Substitutions in a Nanobody Against a UPF0102 Family Protein

The target was UX98_C0014G0012, a protein from the Parcubacteria group belonging to UPF0102, an uncharacterised protein family; the sequence used may be one domain of it. The binder was a nanobody, a single antibody domain that binds mainly through three loops, CDR1 to CDR3. Every structure and every change in binding described here was computed by a model that judges predicted interfaces; nothing was measured.

Target sequence: MWWGKDPILPDWNSRKAVGQWGEEVAALYLKNKGYIIVARHWTHRIGELDIVTRGKDGRIIFVEVKTRTSNRFGSPEDAIGPWKQERLRRTANVYMLKNRLQDVPYQIDSVAVIYDYALKQTTIRHLENVINADR
Starting nanobody sequence: EVKLVESGGGLVQPGGSLRLSCAASGSITSFDTMGWYRQTPGKQRDLVADISSGGSTKYGDSVKGRFTISRDNTKNTVYLQMNSLKPEDTAVYYCYGSILNFIYYWGQGTQVTVSS

The two are predicted to dock like this:
Amino acid sequence: MWWGKDPILPDWNSRKAVGQWGEEVAALYLKNKGYIIVARHWTHRIGELDIVTRGKDGRIIFVEVKTRTSNRFGSPEDAIGPWKQERLRRTANVYMLKNRLQDVPYQIDSVAVIYDYALKQTTIRHLENVINADR
Amino acid sequence: EVKLVESGGGLVQPGGSLRLSCAASGSITSFDTMGWYRQTPGKQRDLVADISSGGSTKYGDSVKGRFTISRDNTKNTVYLQMNSLKPEDTAVYYCYGSILNFIYYWGQGTQVTVSS
């Protein structure tokens, strides 16, 4: 159970601050959903992984975090483009190999953290298994 | 995926009553708070009422004493009993649910019209 105050809003002009805020919000959401956070900001020369979790069934779940505002009319899709999809899949495979998890199933999810300026509220769109990743 | 679905809206005469329902479905097992906002054209959404999982309620000033909010935690459903309806209550009523008191989900809204 979370008893703290709302996460402090970022400086919207700082990509670093926005990314950190979005990832922190996503992490709180994932913990509340019952996932265990096992790594954050995992970096390799071929790519980066925003959040790595273990789901309730022991599956590894890689979570790509997007942060945006909804004060723009006509919100963009949460979809991950084909080049980013392939890069994420390759980086996930490297993570699994380096951690001796080659035989453990995994999936890649997308979490969009959306701040609505008009309502001054945050919402989450969580799309599960958005990239075919296992075997 | 979380969905909130409102029902029970419609047309009613002044002095009448309506009961709104909102059921949550999807991967969220419970909300910390559920409730209702309403919006008239050209205006911001106003809080109507909300209720915590522990039963604590809050009402907007204009509806206090006329509306009653309740929830069924086992069904992830919130209800709004609206009595003594006035033309000023005409609006789109939006259900909402929150997690950690800062992550919000919204229904698509149901129209309530109070007119003779």

Residues are numbered sequentially along each chain, so the nanobody numbers follow no antibody scheme. The modelled site on the target combined a helix around Val25 to Lys33, a strand around Gln121 to Leu127, and loop residues such as Trp2 and Pro7. In the starting pose, CDR3 supplied most of the contacts. Binder Leu100 and Phe102 met target Trp2 and Leu28, Ile103 lay against Tyr29, and the backbone of Tyr104 paired with that of Thr122.

The first candidate carried Phe102His/Tyr104Asn, both in CDR3. Judged against the parent sequence, the effect of this pair on binding was a predicted reduction. Phe102 had sat among target Trp2, Pro7, Val25 and Leu28, while Tyr104 had covered Gln121. The model gave no reliable placement for either new side chain. Both replacements are more polar, which probably suited the greasy pocket around Phe102 poorly, though the pair cannot be separated.

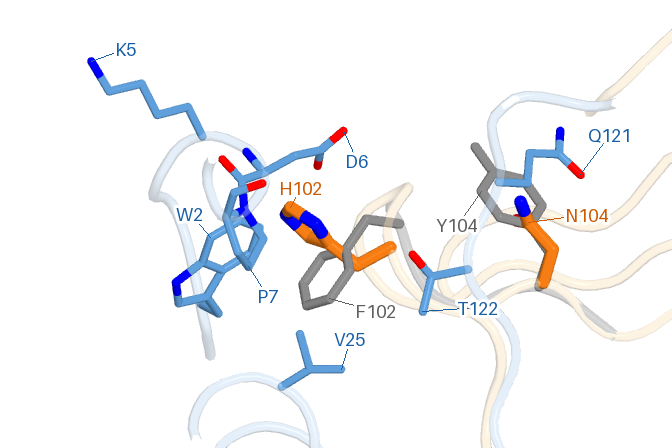
Phe102His/Tyr104Asn laid onto the earlier pose, near target Trp2, Pro7, Val25 and Gln121; old side chains are gray, new ones orange and target residues blue. Throughout, dashed lines are the polar contacts of just the one model drawn; the discussion ignores those that don't recur across predictions.

The next candidate changed one CDR3 residue, Leu100Gln. With the parent sequence as the baseline, it was predicted to lower affinity for the target. Leu100 had rested on target Trp2 and Leu28, and Gln100 could not be placed with confidence. A likely reason is that a polar amide is a poor partner for these hydrophobic side chains.

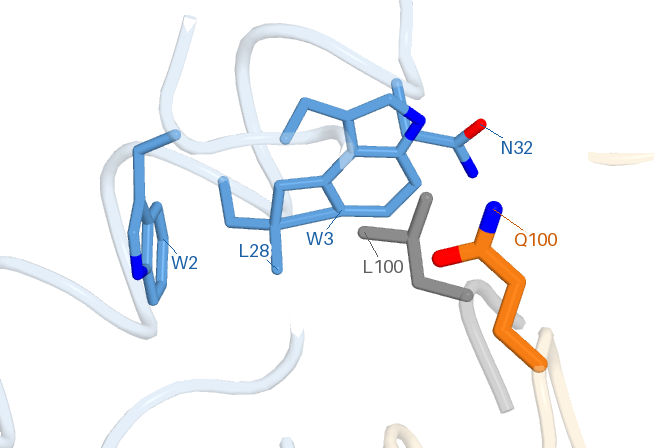
Leu100Gln, with target Trp2, Trp3, Leu28 and Asn32.

Thr29Asn/Leu100Tyr paired a CDR1 substitution with one in CDR3. Once it was introduced, the binder became a tighter one by prediction, and both changes entered the parent sequence. Thr29 had made no lasting contact; Asn29 hydrogen-bonded to target Asn32 and lay against Lys33. Tyr100 kept Trp2 and Leu28 and added Asn32, perhaps because its larger ring reached further. Binder Trp106 lost its contact with Leu119.

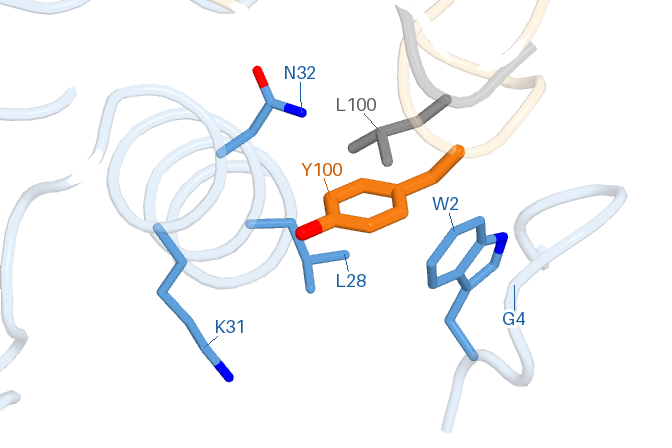
Leu100Tyr, with target Trp2, Leu28, Lys31 and Asn32.

Asn29Thr/Asn101Gly returned position 29 to threonine and put glycine in CDR3. Relative to the parent sequence, its effect on binding was a large predicted reduction. Asn29 had held Asn32 and Lys33, whereas Asn101 had only grazed target Asp6. Neither new residue was placed reliably. Loss of the Asn29 hydrogen bond is a plausible cause, but this candidate alone could not exclude a contribution from glycine.

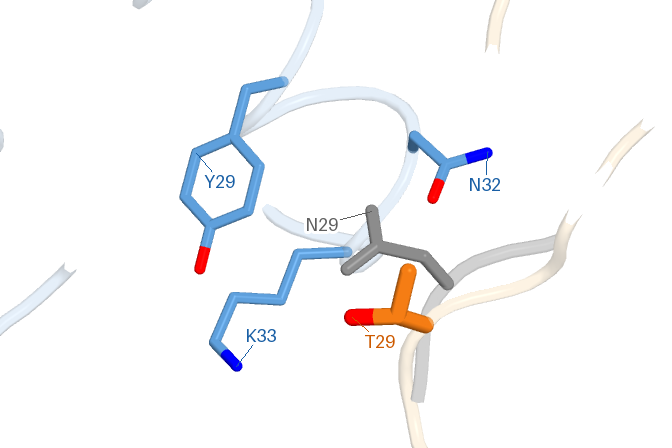
Asn29Thr, with target Tyr29, Asn32 and Lys33.

Tyr105Ile lay near the end of CDR3. Against the parent sequence as baseline, it was predicted to raise affinity for the target, and it was carried forward. Tyr105 had touched Tyr29, Thr123 and Ile124 only lightly; Ile105 settled firmly against Tyr29, perhaps because a compact hydrophobic side chain fitted better there. Elsewhere, binder Glu1 and Val2 gained contacts with Leu127 and His126, while Phe102, Ile103 and Tyr104 each lost one.

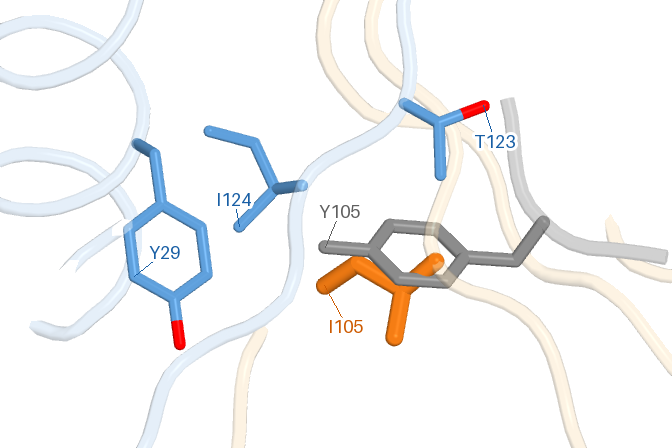
Tyr105Ile, with target Tyr29, Thr123 and Ile124.

Tyr100Met altered the CDR3 tyrosine. With it in place, the binder became a weaker one by prediction. Tyr100 had covered Leu28 and Asn32, but Met100 kept only Leu28. Methionine is hydrophobic yet lacks an aromatic ring and a hydroxyl, which may explain the narrower contact. Framework Gln44 also lost its contact with Ala118.

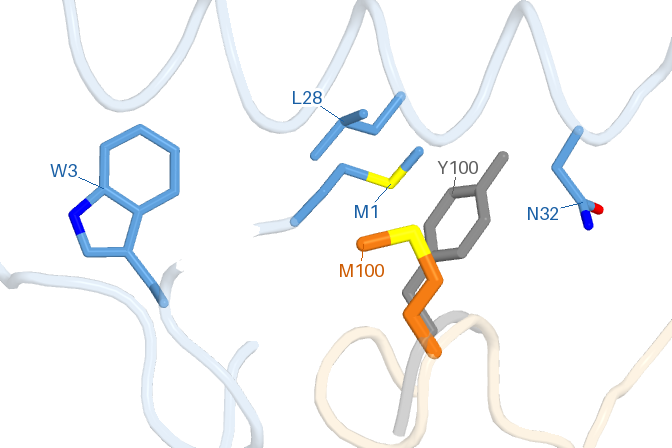
Tyr100Met, with target Met1, Trp3, Leu28 and Asn32.

Ser30Thr/Phe102Ala combined CDR1 and CDR3 changes. The effect on binding, compared with the parent sequence, was a large predicted reduction. The backbone of Ser30 had hydrogen-bonded to Asn32, and Phe102 had packed against Pro7 and Leu28. Neither replacement had a dependable position. Alanine is too small to replace a phenyl ring, a likely but unisolated cause.

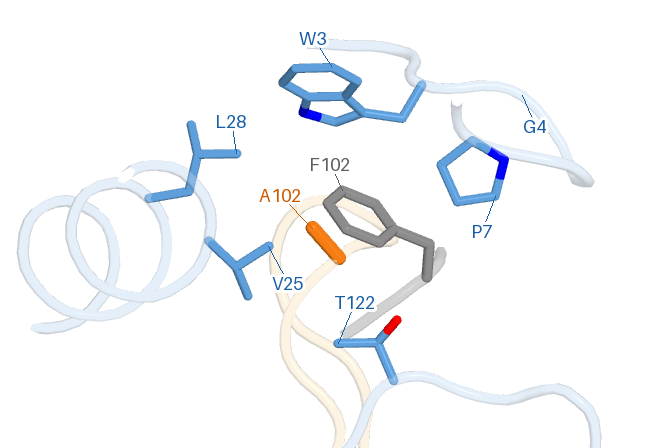
Phe102Ala laid onto the earlier pose, with target Pro7, Val25, Leu28 and Thr122.

Ile28Thr/Asn101Gly joined a CDR1 substitution to the glycine change in CDR3. Measured against the parent sequence, the pair was predicted to raise affinity for the target, and both changes were kept. Ile28 had only brushed Lys33; the polar side chain of Thr28 hydrogen-bonded to the Lys33 backbone. Gly101 made no lasting contact. Tyr100 regained Trp2, though three framework contacts disappeared. The new hydrogen bond is a reasonable explanation, but the two substitutions were not tested apart.

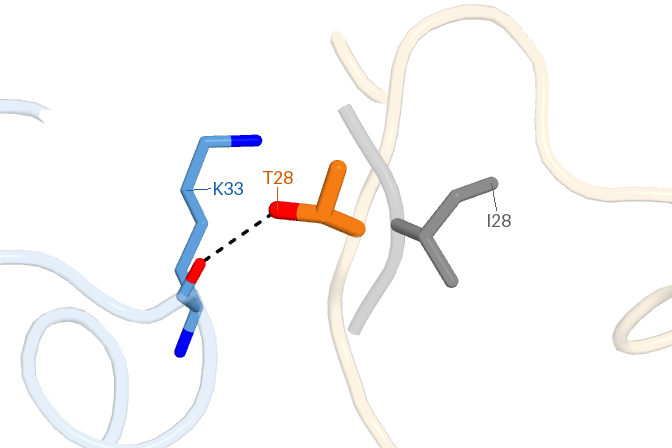
Ile28Thr, with target Lys33.

Phe102Tyr/Tyr104Met changed two CDR3 residues. Once the pair was introduced, the binder became a much weaker one by prediction. Tyr102 gained a hydrogen bond to Asp6 but gave up Trp2 and Pro7. Met104 shifted to Tyr29 and Ile124, losing Gln121 and the backbone pairing with Thr122 and Ile124. The new contacts apparently did not repay those losses.

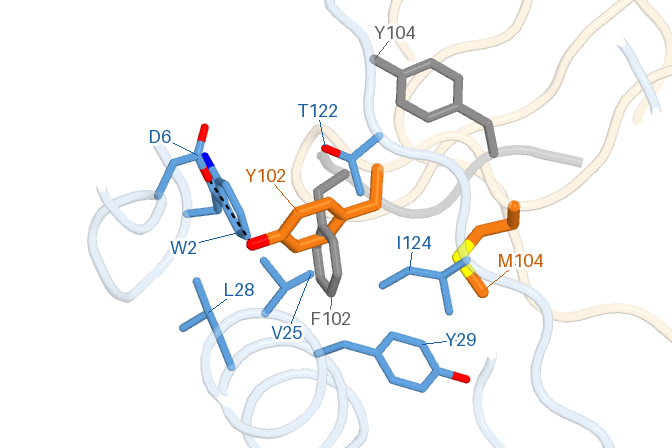
Phe102Tyr/Tyr104Met, with the old binder laid onto the new pose, near target Trp2, Asp6, Leu28 and Thr122.

Tyr100Gly/Phe102Trp placed glycine and tryptophan in CDR3. Its effect on binding, judged against the parent sequence, was a large predicted reduction. Tyr100 had covered Met1, Trp2, Leu28 and Asn32, with Phe102 beside it on Trp2, Asp6, Pro7 and Leu28. Neither new residue was confidently placed. Glycine has no side chain to fill the space left by tyrosine, although the larger tryptophan may also have contributed.

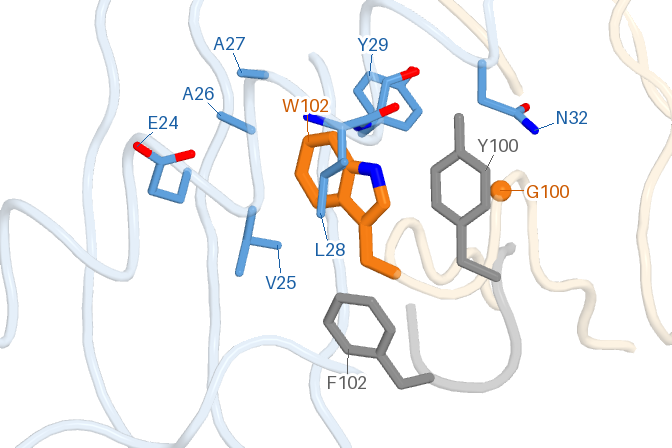
Tyr100Gly/Phe102Trp laid onto the earlier pose, with target Val25, Leu28, Tyr29 and Asn32.

Ile99Pro/Tyr100Glu affected neighbouring CDR3 positions. With the parent sequence as the baseline, it was predicted to lower affinity for the target greatly. Ile99 had packed on Tyr29 and Asn32, and Tyr100 on Trp2 and Leu28; the replacements had no trustworthy pose. A negative charge probably suited the hydrophobic part of this surface badly, but the share due to proline is unknown.

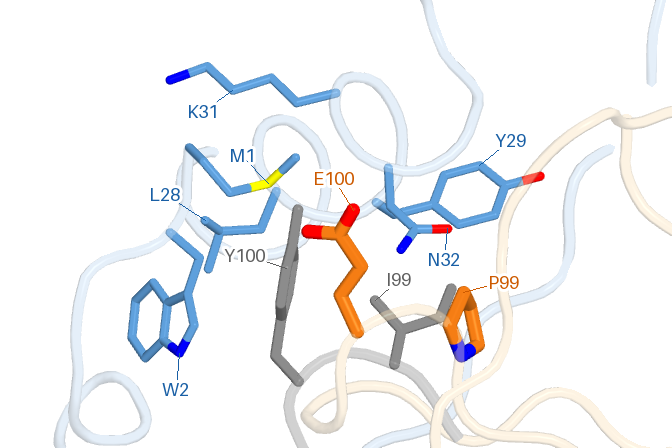
Ile99Pro/Tyr100Glu laid onto the earlier pose, with target Trp2, Leu28, Tyr29 and Asn32.

Ile103Phe/Ile105Met changed two CDR3 isoleucines. Carrying both, the binder became a far weaker one by prediction. Ile103 had contacted Val25 and Ile124, and Ile105 had contacted Tyr29. The new side chains could not be located reliably. Both remained hydrophobic, so a mismatch of size or shape is the likelier explanation.

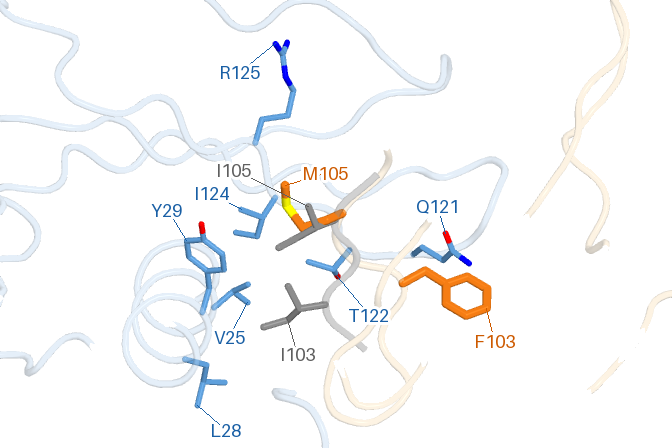
Ile103Phe/Ile105Met laid onto the earlier pose, with target Val25, Tyr29, Thr122 and Ile124.

Ser98Lys stood at the start of CDR3. Compared with the parent sequence, its effect on binding was a predicted improvement, and it was carried forward. Neither Ser98 nor Lys98 made a lasting contact with the target. Phe102 regained Val25, and Trp106 regained a hydrogen bond to Thr123, but the contacts do not show how lysine brought this about.

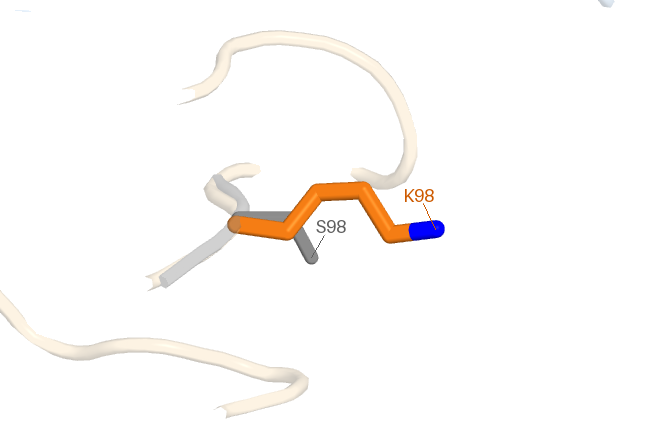
Ser98Lys, with no target residue close enough to be drawn.

Phe102Tyr/Tyr104Asp again changed two CDR3 aromatics. Set against the parent sequence, the pair was predicted to lower affinity for the target greatly. Phe102 had packed on Trp2, Pro7, Val25 and Leu28, and Tyr104 on Gln121 and Thr122. Neither replacement was placed dependably. Aspartate cannot supply the aromatic surface of Tyr104, which may have mattered, but the effects remain joined.

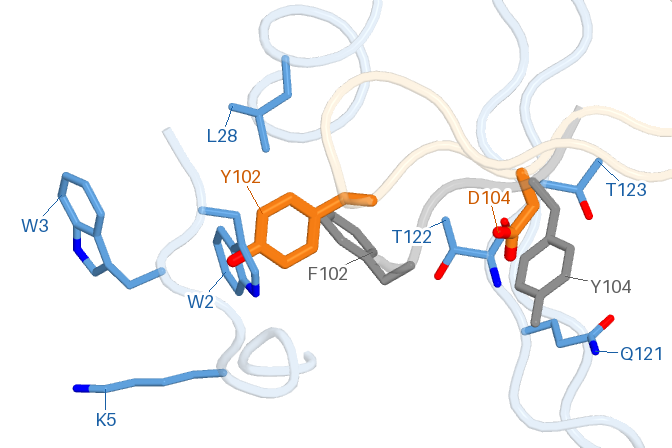
Phe102Tyr/Tyr104Asp laid onto the earlier pose, with target Trp2, Leu28, Gln121 and Thr122.

Asn29Thr was examined alone in CDR1. With this substitution, the binder became a weaker one by prediction. Asn29 had hydrogen-bonded to Asn32 and packed on Tyr29 and Lys33; Thr29 made only slight contact with Asn32 and Lys33. The shorter side chain, lacking an amide, probably could not maintain the same interaction.

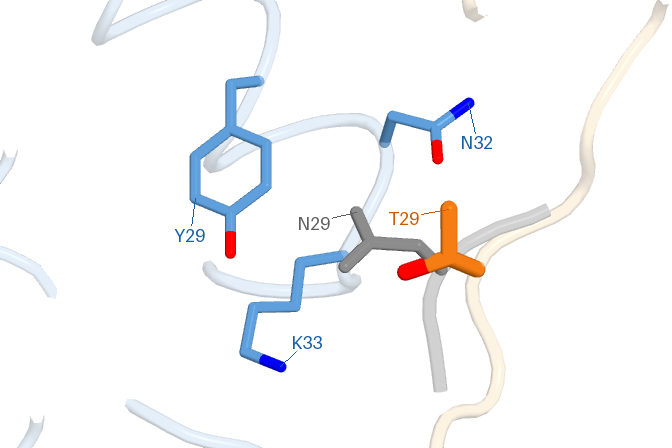
Asn29Thr, with target Tyr29, Asn32 and Lys33.

The best design was therefore the parent sequence of that last comparison, carrying Ile28Thr, Thr29Asn, Ser98Lys, Leu100Tyr, Asn101Gly and Tyr105Ile. Its predicted binding was far better than that of the starting nanobody.

Final nanobody sequence: EVKLVESGGGLVQPGGSLRLSCAASGSTNSFDTMGWYRQTPGKQRDLVADISSGGSTKYGDSVKGRFTISRDNTKNTVYLQMNSLKPEDTAVYYCYGKIYGFIYIWGQGTQVTVSS

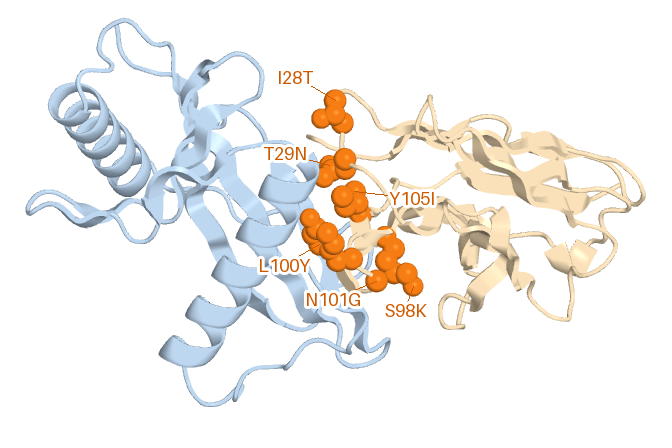
The whole final complex, with the target pale blue, the binder pale orange and the side chains that differ from the start shown as orange spheres.

The predictions favor a binder that covers the target's hydrophobic patch and also satisfies the polar end of its helix. At position 100, tyrosine was preferred to methionine, and leucine to glutamine; glycine and glutamate appeared only in poor pairs. Position 29 favored asparagine, facing target Asn32 and Lys33. Threonine at 28 may help by bonding to the Lys33 backbone, though it arrived with Gly101. Isoleucine at 105 was favored over tyrosine against target Tyr29. Phe102 and Tyr104 are best kept: every pair that altered either one was predicted to be worse, although none isolated a single position. Ile99 and Ile103 deserve similar, equally tentative caution. Lys98 helped without a visible contact, so it offers no general rule. What to avoid, on this evidence, is polar or charged replacement of residues facing Trp2 and Leu28, and loss of the Asn29 hydrogen bond.